# Nanobody design against ribonuclease VapC

The target was ribonuclease VapC from Microbacterium.

Target sequence: MLIYVDTSAALKRVFEEDESAALMTAIDEAVLGGDRLISSHLTRVELGRGIRRRIEFESHARLTSAFEAATADIAFAPMSPSIIESARIIGPPVLRSLDAIHLAAAIAVGAGEVWTYDERLAAASEEMGIVARMPS

Starting nanobody, numbered sequentially like the target: EVQLVESGGGLVQPGGSLRLSCAASDYPFSYLNMGWYRQAPGKGREFVAAILRSGRTKYADSVKGRFTISRDNSKNTVYLQMNSLRAEDTAVYYCAASYSILKGFEYWGQGTQVTVSS

All structures and binding effects here were computed, and would need experiments to confirm them.

## 1. p.Ile101Arg and p.Lys103Pro

In the binder's CDR3, Ile101 lay against target Asp28 and Leu32 and made a backbone hydrogen bond to target Asp73, which binder Lys103 only grazed. The variant ranked far lower than the starting baseline. It could not be placed reliably on the target, so no contacts showed which mutation was responsible.

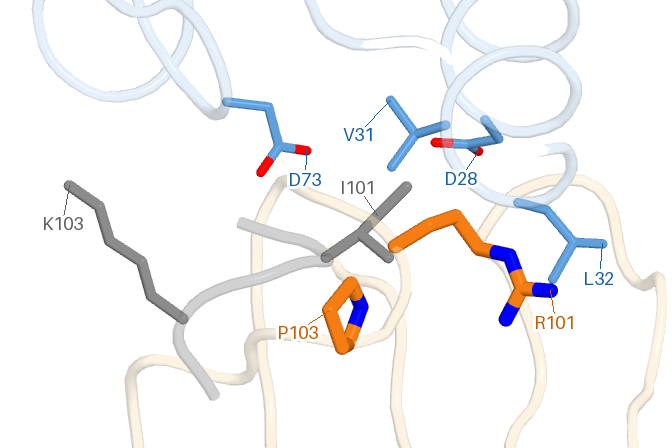
Mutations p.Ile101Arg and p.Lys103Pro near target Asp28, Leu32 and Asp73, with old side chains gray, new ones orange and target residues blue. These views use one predicted model apiece and draw its polar contacts as dashes; the text counts only contacts that most of the models share.

## 2. p.Ile101Arg and p.Leu102Tyr

The same arginine came with a mutation at CDR3 Leu102, which contacted target Val31, Arg36 and Asp73 and bonded to Asp73 through its backbone. Predicted binding was much weaker, with no dependable pose. Arg101 became the common suspect, although it was never tested alone.

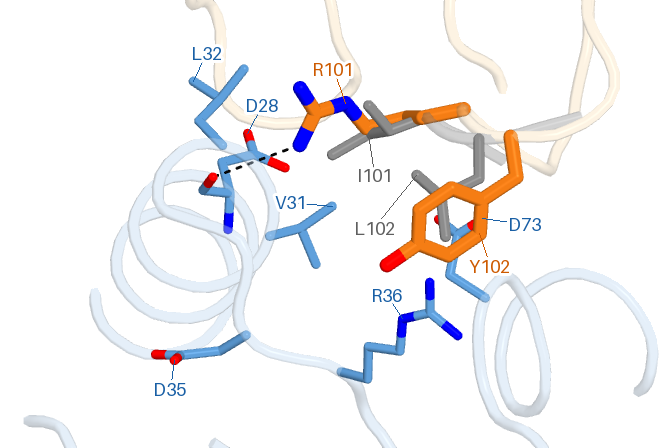
Mutations p.Ile101Arg and p.Leu102Tyr near target Val31, Leu32, Arg36 and Asp73.

## 3. p.Tyr31Glu and p.Arg53Met

CDR1 Tyr31 rested on target Arg13, Glu16 and Met24. CDR2 Arg53 touched target Met24 and formed a salt bridge with Asp28, but sat near the like-charged Arg13. The modelled interface deteriorated sharply, leaving the pose uncertain. Losing the aromatic ring, the salt bridge or both may have outweighed any relief of repulsion.

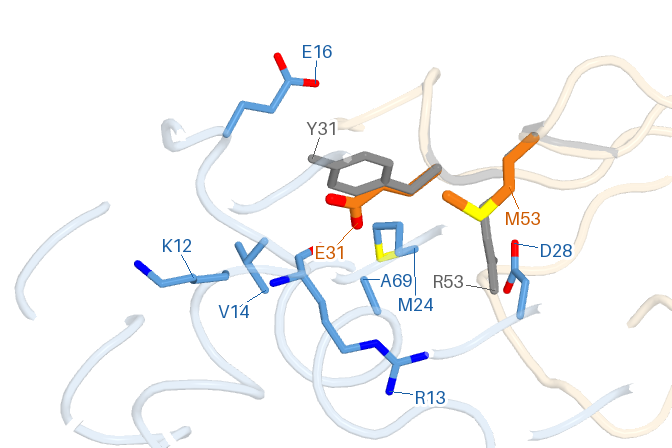
Mutations p.Tyr31Glu and p.Arg53Met, laid onto the baseline pose, near target Arg13, Glu16, Met24 and Asp28.

## 4. p.Ser100Val and p.Ile101Phe

CDR3 Ser100 hydrogen-bonded to target Asp73, while its neighbour Ile101 met target Asp28 and Leu32. This pair ranked far lower and gave no trustworthy complex. Valine lacks serine's hydroxyl and phenylalanine may have been too bulky, but the effects could not be separated.

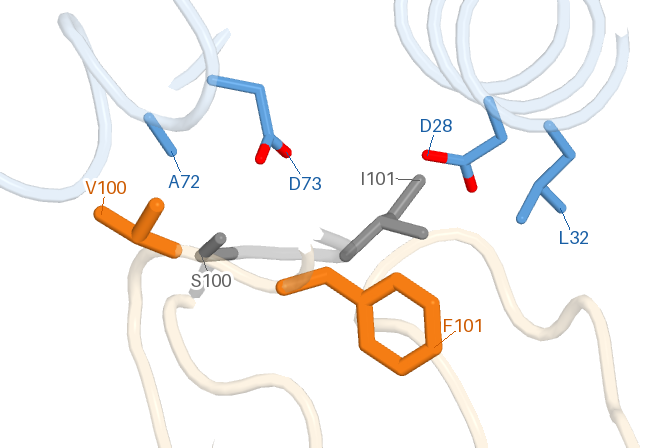
Mutations p.Ser100Val and p.Ile101Phe near target Asp28, Leu32 and Asp73.

## 5. p.Ile101Glu

Binder Ile101, seated against target Asp28 and Leu32, was changed alone. Predicted binding weakened. Glu101 kept the backbone bond to target Asp73 but traded nonpolar packing for a probably repulsive charge beside Asp28. Hydrogen bonds to target Glu16, Ala61 and Ser65 also disappeared.

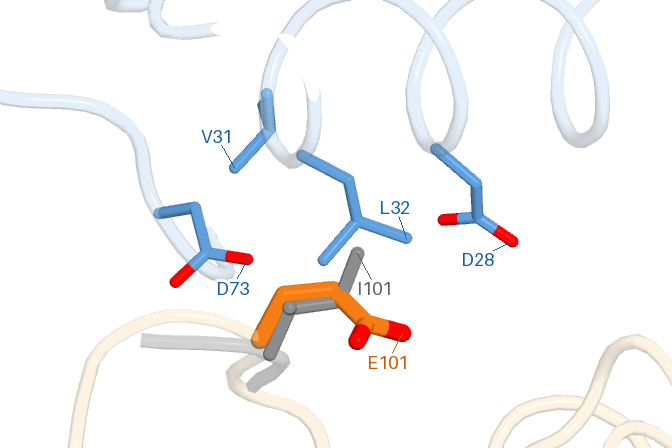
Mutation p.Ile101Glu near target Asp28, Leu32 and Asp73.

## 6. p.Ile101Met and p.Leu102Ile

Together, these CDR3 residues covered target Asp28, Val31, Leu32, Arg36 and Asp73. The ranking was essentially unchanged, and the baseline stayed. Met101 reproduced isoleucine's contacts, suggesting that a flexible nonpolar chain fitted there. Ile102 still touched target Val31 and Asp73 but lost Arg36 and the backbone bond, while binder Tyr27 reached target Phe15.

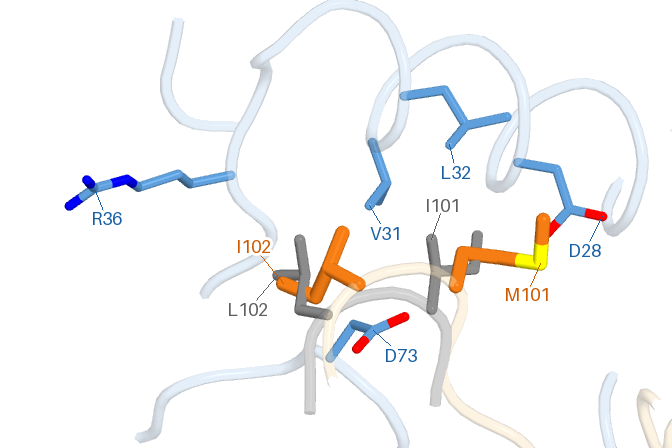
Mutations p.Ile101Met and p.Leu102Ile near target Asp28, Val31, Leu32 and Asp73.

## 7. p.Ser30Asn and p.Tyr31Phe

In CDR1, Ser30 hydrogen-bonded to target Glu16, and Tyr31 leaned on target Arg13, Glu16 and Met24. Predicted binding held about level, and neither mutation was kept. Asn30 preserved the bond, while Phe31 met target Arg13, Val14, Ser20 and Met24. The tyrosine hydroxyl appeared dispensable in this pose.

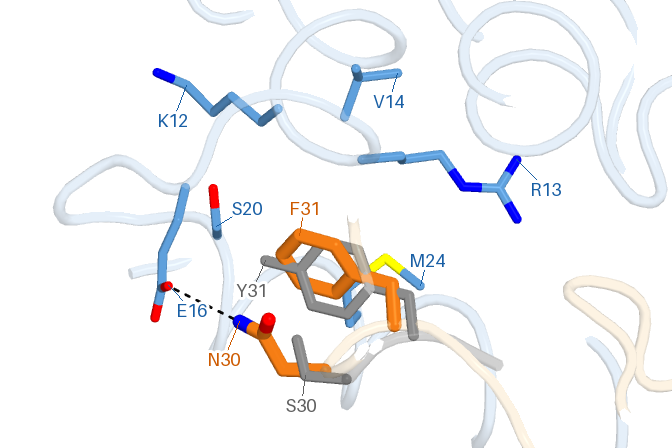
Mutations p.Ser30Asn and p.Tyr31Phe near target Arg13, Val14, Glu16 and Met24.

## 8. p.Leu102Gln

Binder Leu102 sat against target Val31, Arg36 and Asp73. With glutamine there, the modelled interface improved greatly, and this variant became the baseline.

Gln102 retained the contacts with target Val31 and Asp73, including the backbone bond, but left Arg36. The pose shifted: binder Tyr31 gained contact with target Val14 and Ser65 and a hydrogen bond to the Val14 backbone. Meanwhile, binder Tyr27 left Val14, and the binder's N-terminus lost its bonds to target Ala61 and Ser65. A polar amide may have suited these charged surroundings, though the gain could also have come from the reseating.

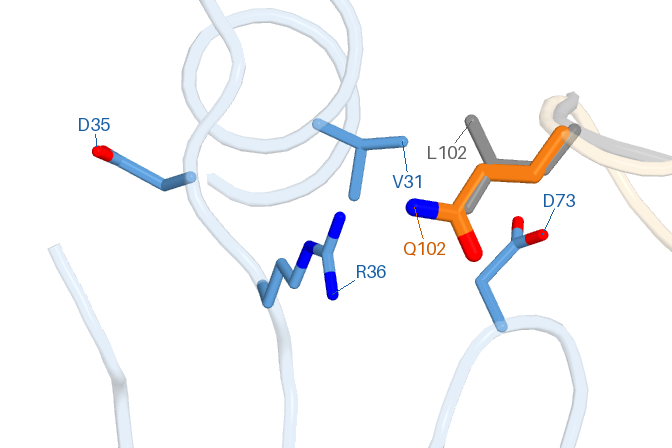
Mutation p.Leu102Gln near target Val31, Asp35, Arg36 and Asp73.

## 9. p.Leu32Phe and p.Asn33His

Neither Leu32 nor Asn33 of the binder's CDR1 touched the target consistently. The variant ranked higher, and both mutations were carried forward. Phe32 only brushed target Ser65, as His33 did target Asp28. Elsewhere, binder Ser54 gained contact with target Thr25 and a backbone bond to Asp28, and binder Tyr27 reached target Ser65, although binder Tyr31 lost its bond to target Val14. The benefit was probably indirect, through loop positioning, and could not be assigned to either mutation.

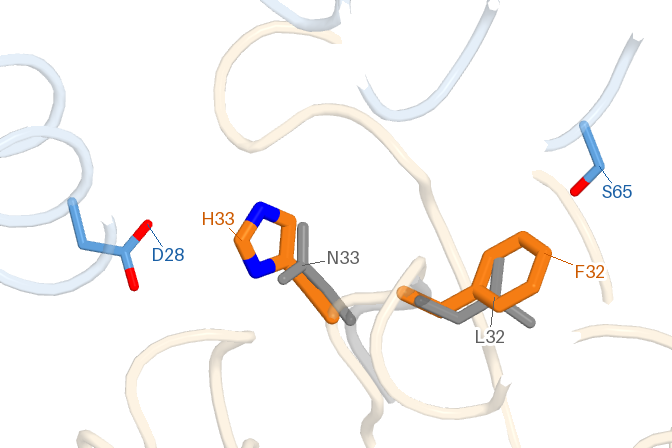
Mutations p.Leu32Phe and p.Asn33His near target Asp28 and Ser65.

## 10. p.Pro28Phe

CDR1 Pro28 rested against target Arg62. Predicted binding became far weaker, even though Phe28 spread across target Arg62, Ser65 and Ala66 and polar contacts formed elsewhere. Binder Tyr27 and Tyr31 lost contact with target Ser65, and Tyr31 also left Ala66. The large ring may have displaced them, or the loop may have needed proline's rigidity.

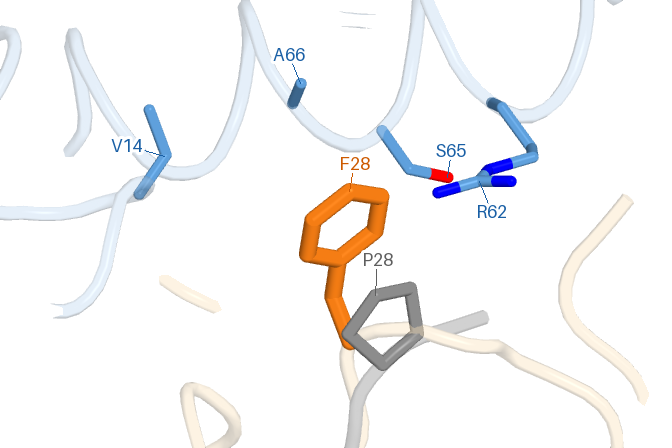
Mutation p.Pro28Phe near target Arg62, Ser65 and Ala66.

## 11. p.Tyr27Arg and p.Tyr99Asn

CDR1 Tyr27 lay along target Ala61, Arg62 and Ser65. CDR3 Tyr99 covered target Ser65, Glu68 and Ala69 and hydrogen-bonded to Ser65. The modelled interface deteriorated. Arg27 kept target Ala61 and Ser65, whereas Asn99 met only target Ala72. Reduced aromatic coverage of this helix was a plausible cause.

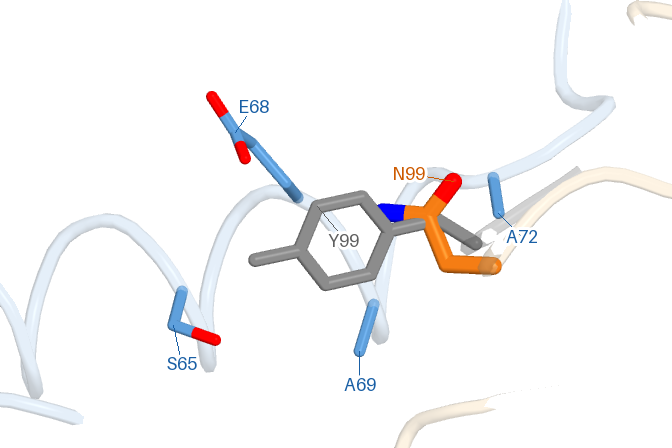
Mutation p.Tyr99Asn near target Ser65, Glu68, Ala69 and Ala72.

## 12. p.Arg56Ile and p.Ser98Thr

CDR2 Arg56 contacted target Leu32, while CDR3 Ser98 had no stable partner on the target. Predicted binding was stronger, and both mutations joined the baseline. Ile56 merely skimmed target Thr25, Asp28, Glu29 and Leu32, and Thr98 made no lasting contact. Binder Arg53 lost a bond to the backbone of target Ala69. These contacts did not explain the gain.

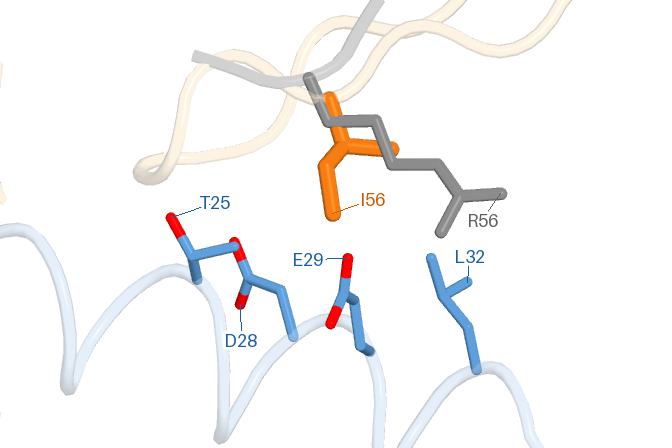
Mutation p.Arg56Ile near target Thr25, Asp28, Glu29 and Leu32.

## 13. p.Tyr31Ile and p.Tyr99Asn

In this baseline, binder Tyr31 touched target Val14, Ser65, Ala66 and Ala69 and again bonded to the Val14 backbone. Binder Tyr99 still held target Ser65, Glu68 and Ala69. The variant ranked lower. Ile31 retained only target Ala69, and Asn99 hardly reached the surface, suggesting that smaller side chains could not span this patch.

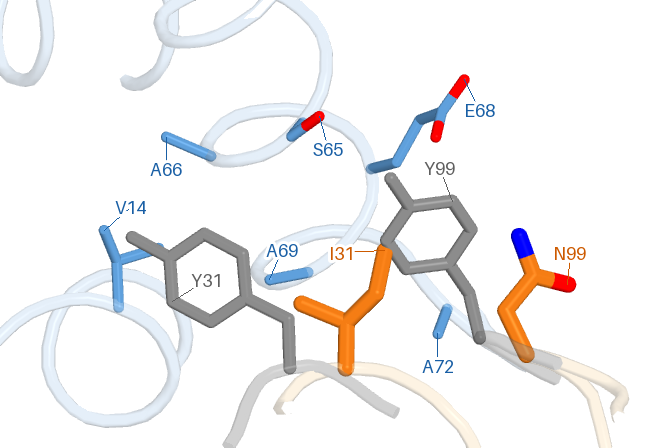
Mutations p.Tyr31Ile and p.Tyr99Asn near target Val14, Ser65, Glu68 and Ala69.

## 14. p.Tyr27Phe

This mutation removed the hydroxyl from binder Tyr27, which touched target Ala61 and Ser65. The variant ranked about the same and was not adopted. Phe27 had no persistent target contact, implying that this position contributed little. That pointed toward p.Tyr99Asn as the costlier mutation in variant 11, although a penalty from arginine remained possible.

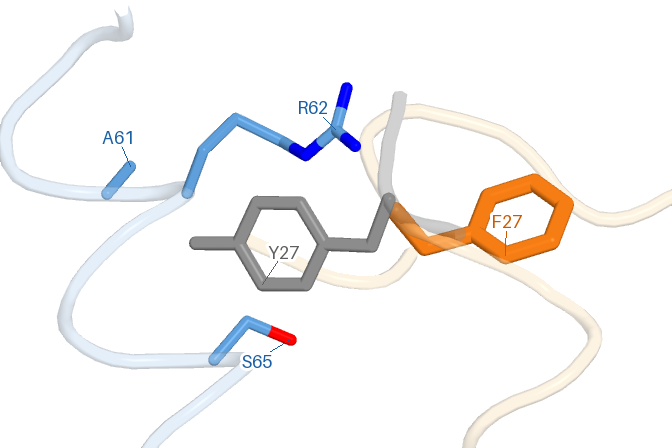
Mutation p.Tyr27Phe near target Ala61, Arg62 and Ser65.

## 15. p.Tyr31Gln and p.Ile101Met

Binder Tyr31 bridged target Val14 and the helix around Ser65, while binder Ile101 sat on target Asp28, Val31 and Leu32. The modelled interface deteriorated. Met101 preserved isoleucine's contacts, but Gln31 kept only target Ala69. Binder Tyr99 also left target Ser65, and binder Arg53 lost its bond to the backbone of target Arg13. Since methionine had been tolerated in variant 6, losing the ring was the likelier cause.

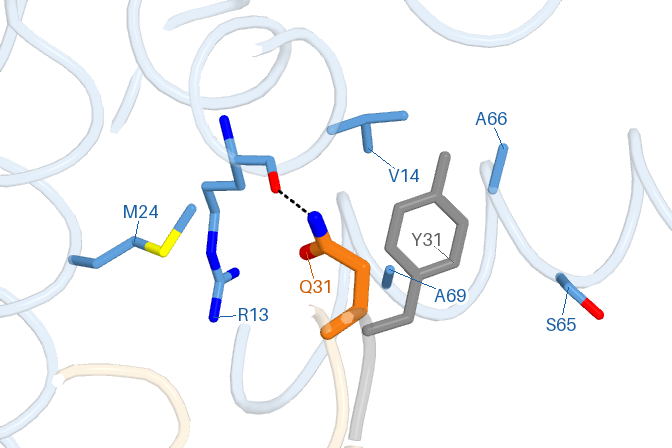
Mutation p.Tyr31Gln near target Val14, Ser65, Ala66 and Ala69.

## The final design and what the predictions favored

Variant 12 was the best overall, carrying p.Leu32Phe, p.Asn33His, p.Arg56Ile, p.Ser98Thr and p.Leu102Gln. It ranked far higher than the start, and its interface was predicted with confidence.

Final sequence: EVQLVESGGGLVQPGGSLRLSCAASDYPFSYFHMGWYRQAPGKGREFVAAILRSGITKYADSVKGRFTISRDNSKNTVYLQMNSLRAEDTAVYYCAATYSIQKGFEYWGQGTQVTVSS

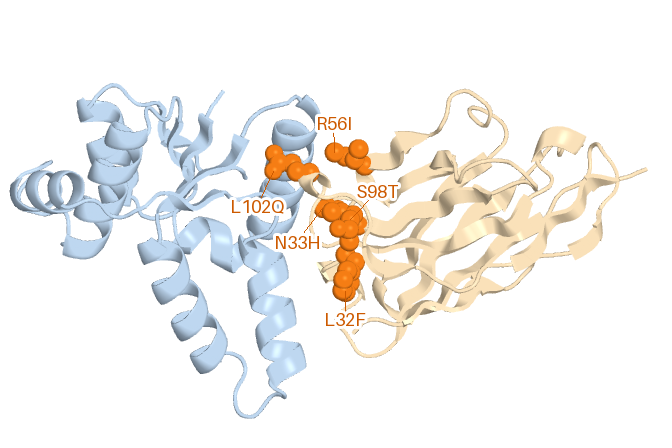
The final complex, with the target pale blue, the binder pale orange and side chains that differ from the start as orange spheres.

The predictions favored a CDR3 anchored to target Asp73 through Ser100 and the backbone of binder residues 101 and 102. Position 101 suited isoleucine or methionine against target Asp28, Val31 and Leu32. Glutamine at 102 gave the only gain traceable to a single mutation.

They also favored aromatic rings at binder positions 31 and 99, covering target Val14 and the helix from Ser65 to Ala69, although that evidence came from paired mutations. In CDR2, Leu52, Arg53, Ser54 and Lys58 lined the target helix from Met24 to Leu32, with the small, polar Ser54 bonding to Asp28; none was tested alone. Binder Phe32 with His33, and Ile56 with Thr98, helped as pairs despite little direct contact.

The clearest things to avoid were a negative charge at binder position 101 and a bulky ring in place of Pro28. More tentatively, the predictions disfavored arginine or phenylalanine at 101 and smaller, nonaromatic side chains at 31 and 99.